Mutating a nanobody against a Puccinia enzyme

The starting design is a 116-residue nanobody that rests its CDR2 loop between helices and a strand of its target, holo-[acyl-carrier-protein] synthase from Puccinia. The structures and all shifts in binding described here come from computation, not experiment.

Target: MVVRLSTWIVDISGWEPDPIEWTATLAQFSPEIQAKIRSYHHHIDAQRSLVGKLLVHTIVCRTYSVPWDSIKIQTRSDGKPYLDTPLPPGCRFQFNLSHDGSMVVCCFSEENWGPLTTQATTQKISVSPGIQATR

Starting nanobody: EVQLQASGGGLVQAGGSLRLSCAASRSISGFPELGWYRQAPGKQRELVASIIGGVFIIYPDSVKGRFAISRDNAENTVYLQMNSLKPEDTAVYYCNTEDRSGRNFWGQGTQVTVSS

Computed backbone of the complex, before any changes:
Amino acid sequence: MVVRLSTWIVDISGWEPDPIEWTATLAQFSPEIQAKIRSYHHHIDAQRSLVGKLLVHTIVCRTYSVPWDSIKIQTRSDGKPYLDTPLPPGCRFQFNLSHDGSMVVCCFSEENWGPLTTQATTQKISVSPGIQATR
Amino acid sequence: EVQLQASGGGLVQAGGSLRLSCAASRSISGFPELGWYRQAPGKQRELVASIIGGVFIIYPDSVKGRFAISRDNAENTVYLQMNSLKPEDTAVYYCNTEDRSGRNFWGQGTQVTVSS
Repeated sequence: MVVRLSTWIVDISGWEPDPIEWTATLAQFSPEIQAKIRSYHHHIDAQRSLVGKLLVHTIVCRTYSVPWDSIKIQTRSDGKPYLDTPLPPGCRFQFNLSHDGSMVVCCFSEENWGPLTTQATTQKISVSPGIQATR
Repeated sequence: EVQLQASGGGLVQAGGSLRLSCAASRSISGFPELGWYRQAPGKQRELVASIIGGVFIIYPDSVKGRFAISRDNAENTVYLQMNSLKPEDTAVYYCNTEDRSGRNFWGQGTQVTVSS
């Protein structure tokens, strides 16, 4: 079994999306996820949650070459999120999301058939500037 | 279905700057992946910059700090600002987008040549 452990870190302190960009970003997700993000009382909590969802979608799409719309993130009865997306045979994906201040962190593991090994990486991810004026 | 057209390439001396543009035939604000790639003769096409989910920006180490991707949704255009250009940046540059169902769309490339 091959296990790869990775950590992606995003600093959202400079991220100021305008309402149009916020809506467009949010619209990429299921109605359930949209409702959850809209339910936060404080905008910073909504931002952290949205970035967390973006991280998982990005990681899964790039790692397994699956379409964005095929990604399903569900919540267990204990409140922890998990990936409910069919992956290639022999692949397992597990993740944890956390945050502290302006930092949003996704730690994840990838398991494949093969000799027993463990690899670990950490990656800082930049966020784009807000969208300029729209019509 | 979207059509992409990259432009803004040319000949520039090392240390110079260029700004590439990629015009889209329709709105690209809902596309989860927008990116610039380049291909030098005899090499594989490689990622240069991408915007993912409308929010995340990724650069390979070879261009980080020198190149900046951006977009203008009102003009349906993606940009690549290239600063501190080096001869090894010489390549044909392509823009790309991927829709939510996984379909990839590629523009025709624009040549960037950096002389020493």

Numbering runs sequentially along each chain rather than following an antibody scheme. Binder Phe56 sits among target Val10, Val51, Leu54, Leu55, Thr58, Ile125 and Val127. On either side, binder Val55 and Ile57 make backbone hydrogen bonds to target Ser128 and Ser126. In CDR1, Pro32 leans on target Trp68. In CDR3, Arg100 bonds backbone to backbone with target Trp68 and Asp69 and forms a salt bridge with the latter. This is the first parent sequence, meaning the best design so far.

When G54Q+F56Y is introduced into the parent sequence, predicted binding is greatly weakened. No reliable placement emerges, so there are no new contacts to read. A tyrosine hydroxyl may be unwelcome in the greasy pocket, but glutamine replacing a flexible glycine could also be responsible.

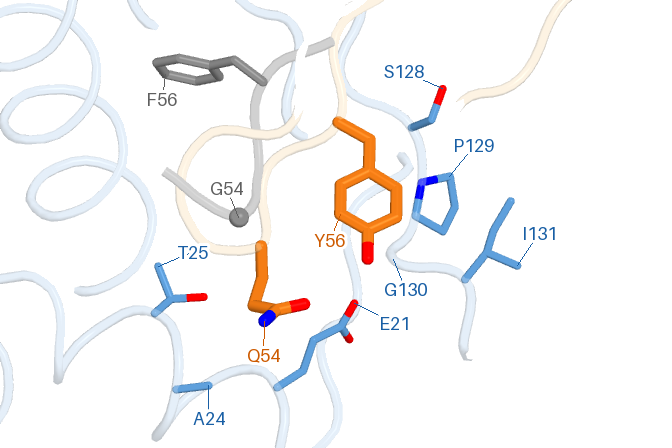
G54Q+F56Y near target Glu21, Thr25 and Ser128, with old side chains in gray, new ones in orange and target residues in blue. In every panel, a dashed line is a polar contact in that particular model; only those that persist from model to model count as bonds in the text.

Against the target, G54D makes for a worse predicted binder. Binder Gly54 only grazes target Glu21, Gln28 and Ser128, and the aspartate just brushes Gln132. The nanobody shifts, and its Val55 loses the backbone bond to target Ser128. The loop may need glycine's flexibility, or the new charge may be repelled by Glu21.

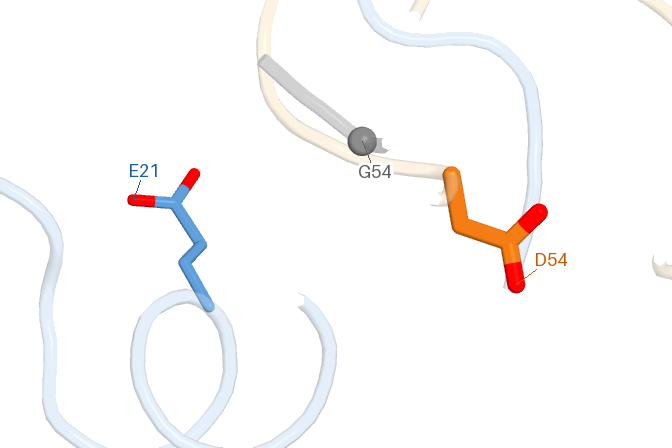
G54D beside target Glu21.

Here V55S+I58D is examined, and modeled binding is diminished. Binder Asp58, in CDR2, gains a salt bridge with target Arg62. Ser55 hydrogen-bonds to target Thr25 but gives up valine's contacts with Leu54, Val127 and the Ser128 backbone. The new polar links apparently fail to repay those losses.

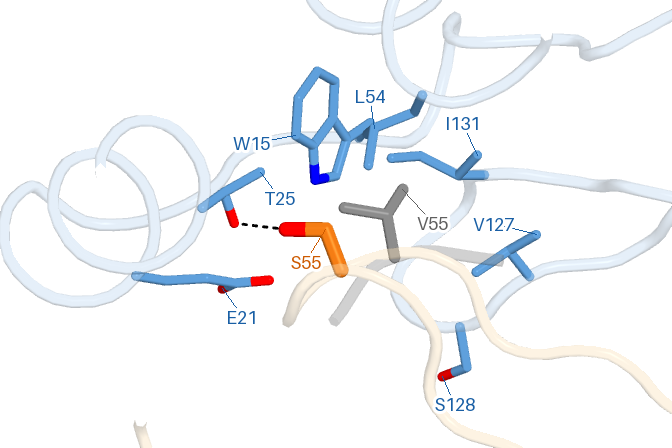
V55S among target Trp15, Thr25, Leu54 and Ser128.

Note on V55N+R100F: predicted binding goes down sharply. Binder Asn55 turns to target Glu21 and Thr25, abandoning its hydrophobic neighbors and Ser128. Phe100 keeps target Trp68 but loses Asp69, and the nanobody moves. With both CDR2 and CDR3 disturbed, the blame cannot be divided.

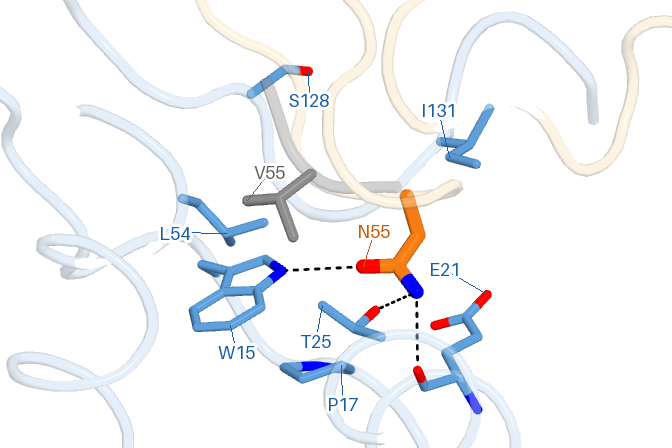
V55N with target Trp15, Glu21, Thr25 and Ser128.

What is modeled in this case is F56I+R100L, and it appears to leave binding about the same. Binder Ile56 reaches only Leu54 and Leu55 in the target's pocket. Leu100 cannot form a salt bridge but keeps the backbone bonds to target Trp68 and Asp69. The charge may therefore be dispensable, although the mutations could offset each other. The parent sequence stays.

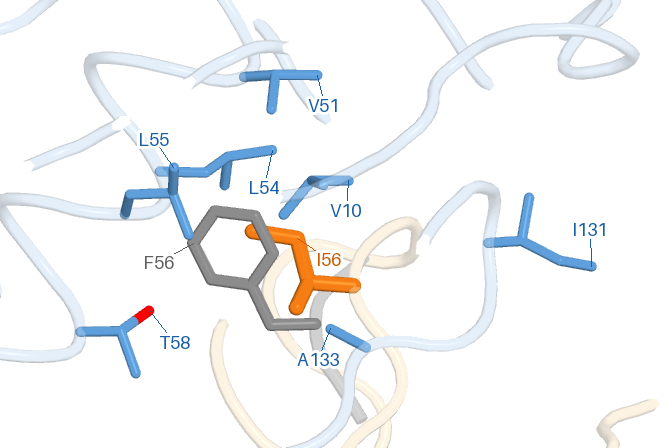
F56I facing target Val10, Leu54 and Leu55.

With S29T+P32V in place, the target is predicted to be engaged better than by the parent sequence. Binder Thr29, like the serine before it, hardly meets the target, while Val32 keeps proline's contact with target Trp68 and adds Gln28. Nearby, binder Ile52 gains target Trp68, and Gly53 switches its backbone bond from Gln28 to Thr25. A snugger fit along this helix may explain the gain, and both mutations are carried forward.

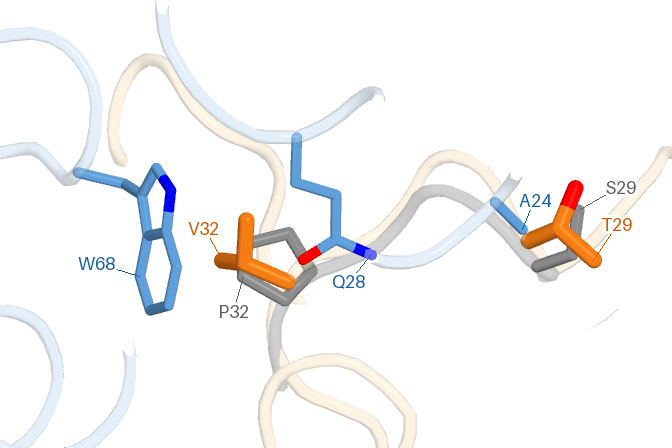
S29T+P32V beside target Ala24, Gln28 and Trp68.

When F31L+V55W is introduced, computed binding is much weaker. Binder Leu31 loses the backbone bond that Phe31 makes to target Gln28. Trp55 lies against target Trp15, Pro17, Glu21 and Thr25, leaving behind Leu54, Val127 and Ser128 as the nanobody shifts. The large ring probably does not fit valine's niche, though its effect is not isolated.

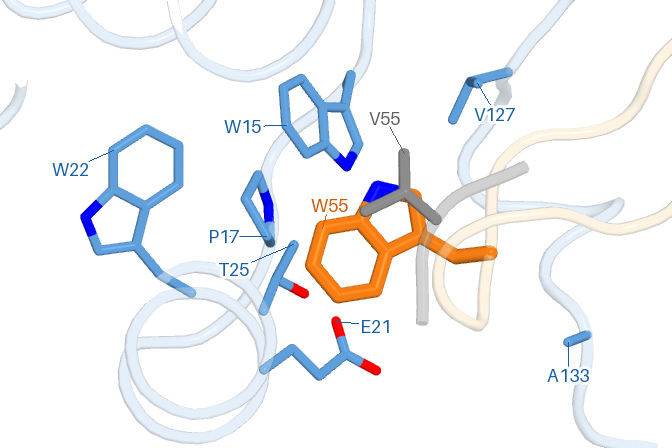
V55W with target Trp15, Pro17, Glu21 and Thr25.

Against the target, F31W+I52T makes for an essentially unchanged binder in the model. Binder Trp31 has no lasting contact, but neighboring Gly30 takes over the backbone bond to target Gln28. The smaller Thr52 keeps target Thr58 and lets go of Arg62 and Trp68. Neither mutation is kept.

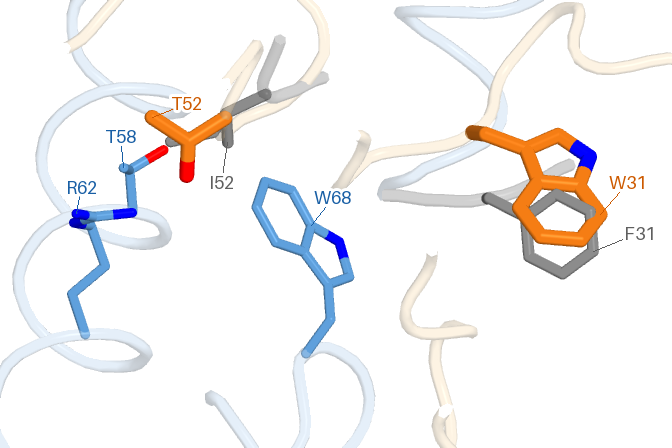
F31W+I52T, shown with target Thr58, Arg62 and Trp68.

Here I52T is examined alone, and predicted binding is again largely unaffected. Binder Thr52 retains only target Thr58, which suggests that isoleucine's extra reach is worth little. Comparison with the previous design implies that F31W is roughly neutral too. Ile52 remains.

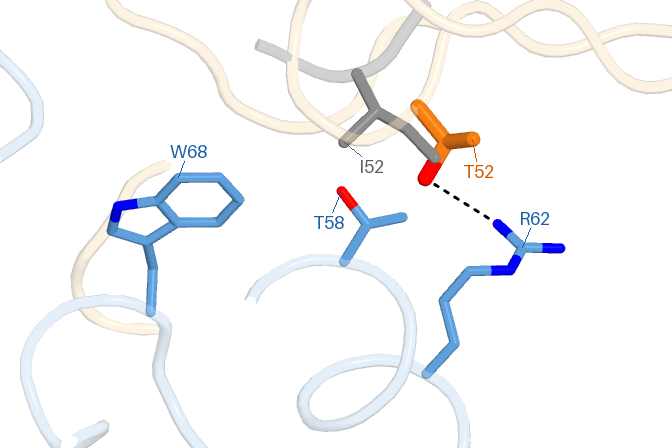
I52T beside target Thr58, Arg62 and Trp68.

Note on F56E+G102R: modeled binding falls steeply. The nanobody finds no dependable position on the target. Burying a glutamate among valines and leucines should be costly, making it the likelier cause. Still, binder Gly102 in CDR3 skims target Pro67, and an arginine there might interfere.

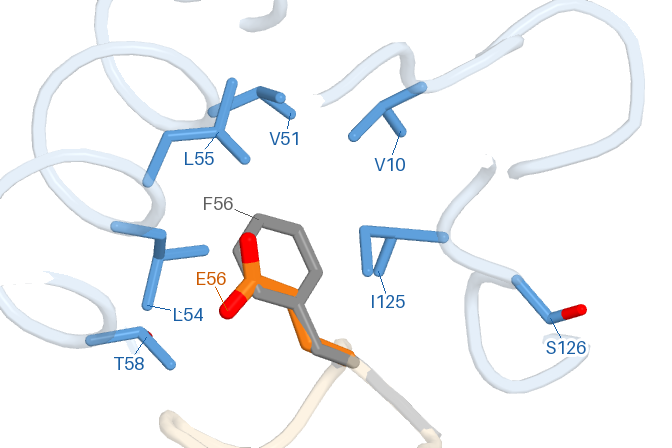
F56E laid onto the earlier design's pose, among target Val10, Leu54, Leu55 and Ile125.

What is modeled in this case is F31W+V32S, and it appears to impair binding severely. Binder Trp31 loses the backbone bond to target Gln28, while Ser32 keeps Trp68 but not Gln28. Binder Ile52 also slips off target Trp68. Since F31W seems tolerated earlier, suspicion falls on the small, polar serine, though these modest contact changes hardly explain so large a drop.

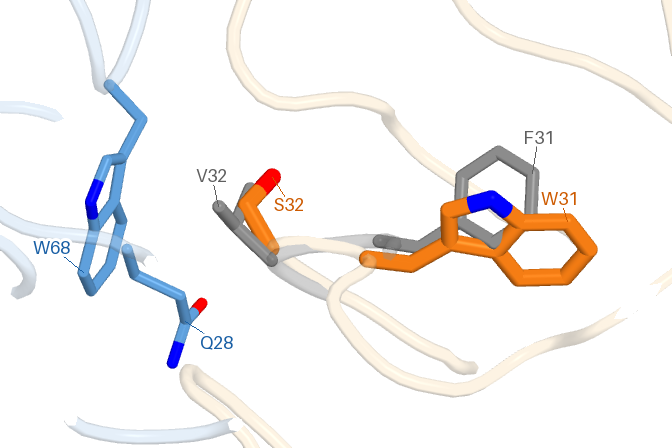
F31W+V32S near target Gln28 and Trp68.

With T29V+R100Y in place, the target is engaged worse than by the parent sequence, according to the prediction. Binder Val29 picks up target Ile20 and Glu21. Tyr100 lies against target Gln28 and Trp68 but loses arginine's salt bridge and both backbone bonds. As with phenylalanine, an aromatic ring here coincides with losing Asp69.

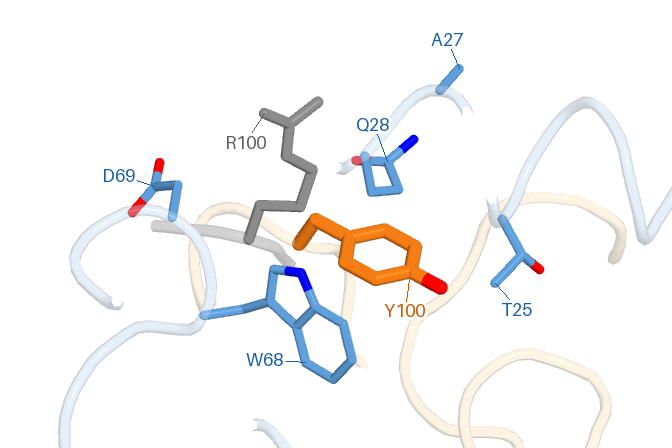
R100Y with target Gln28, Trp68 and Asp69.

When G53S+R100K is introduced, predicted binding is improved. Binder Ser53 keeps glycine's backbone bond to target Thr25. Lys100 preserves the backbone bonds and packing with target Trp68 and Asp69, while dropping Ala27, Gln28 and the salt bridge. The contacts do not explain the gain, and neither mutation can take sole credit. Both join the parent sequence.

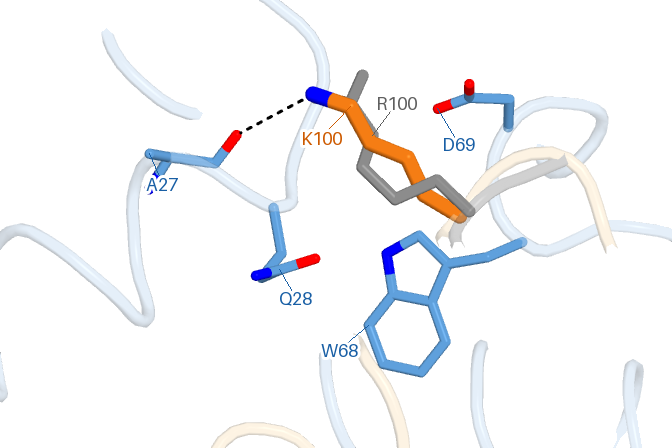
R100K beside target Ala27, Gln28, Trp68 and Asp69.

Against the target, S50T+S53R makes for a far worse predicted binder. Thr50, in CDR2, loses serine's hydrogen bond to target Arg62. Binder Arg53 gives up target Thr25 and reaches Gln28, Leu54 and Trp68, while binder Val32 loses both Gln28 and Trp68. The long arginine plausibly crowds CDR1 out of its place.

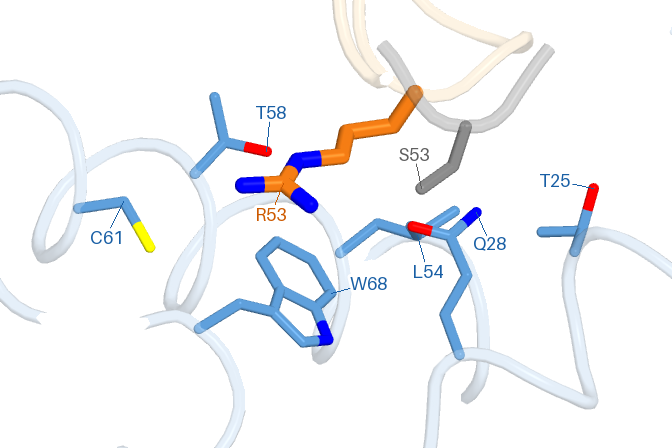
S53R among target Thr25, Gln28, Leu54 and Trp68.

Here F56L is examined, and computed binding is enhanced. Binder Leu56 keeps target Val10, Leu54, Leu55 and Ile125 but releases Val51 and Val127. Binder Ile57 now rests against target Ser126, and Ile58 against Trp8 and Ile125. Leucine may fill enough of the pocket while letting the loop settle closer to the strand. This mutation is kept.

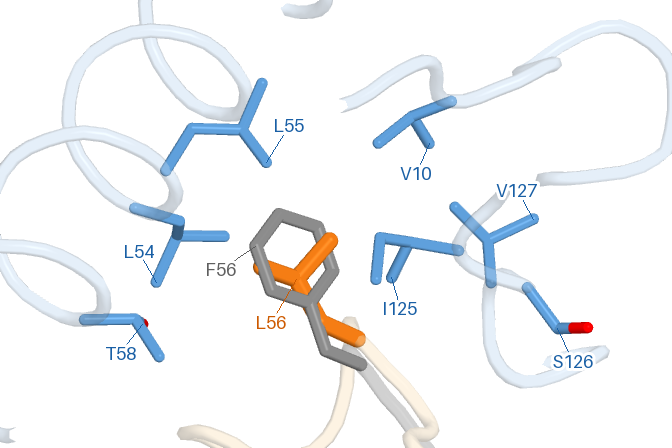
F56L amid target Val10, Leu54, Leu55 and Ile125.

Note on T29S+I57L: predicted binding stays put. Binder Ser29 makes the same backbone bond to target Gln28 that Thr29 now does. Leu57 matches isoleucine, bonding to the target's Ser126 backbone and lying along Ser126, Val127 and Ser128. Conservative swaps can preserve such backbone-led contacts, and the parent sequence stands.

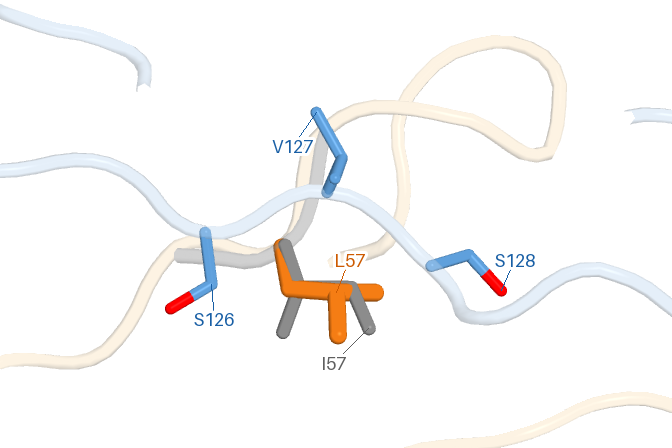
I57L along target Ser126, Val127 and Ser128.

The best design overall carries S29T+P32V+G53S+F56L+R100K. It is predicted to bind far better than the start, with a confidently modeled interface.

Final nanobody: EVQLQASGGGLVQAGGSLRLSCAASRSITGFVELGWYRQAPGKQRELVASIISGVLIIYPDSVKGRFAISRDNAENTVYLQMNSLKPEDTAVYYCNTEDKSGRNFWGQGTQVTVSS

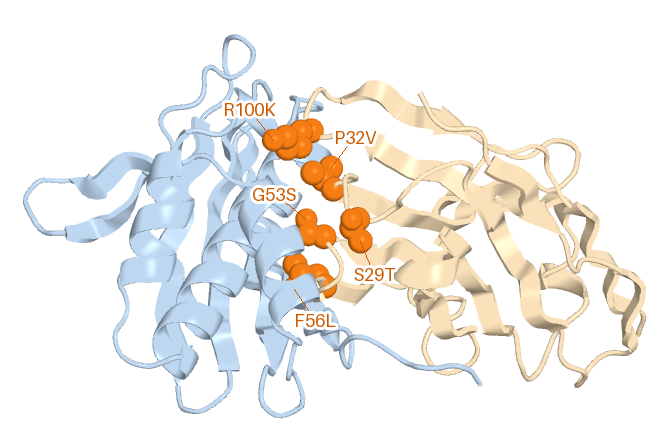
The whole final complex, with the target pale blue, the binder pale orange and side chains that differ from the start as orange spheres.

The predictions favor a hydrophobic CDR2 fastened to the target's Ser126 and Ser128 by backbone bonds. On the binder, that means valine at 55, leucine at 56 in the Val10, Leu54, Leu55 and Ile125 pocket, isoleucine or leucine at 57, and isoleucine at 58, with glycine at 54 and a small residue at 53. Around target Trp68, they favor binder Val32 and a flexible, nonaromatic residue such as lysine at 100, whose backbone bonds seem to matter more than a salt bridge. At the polar rim, binder Glu33 and Ser50 meet target Arg62, and framework Arg71 and Asn73 meet target Glu21.

The predictions disfavor aspartate at binder position 54. With less certainty, because these mutations come in pairs, they also warn against polar groups at 32, 55 and 56, bulk at 53 and 55, and aromatic rings at 100.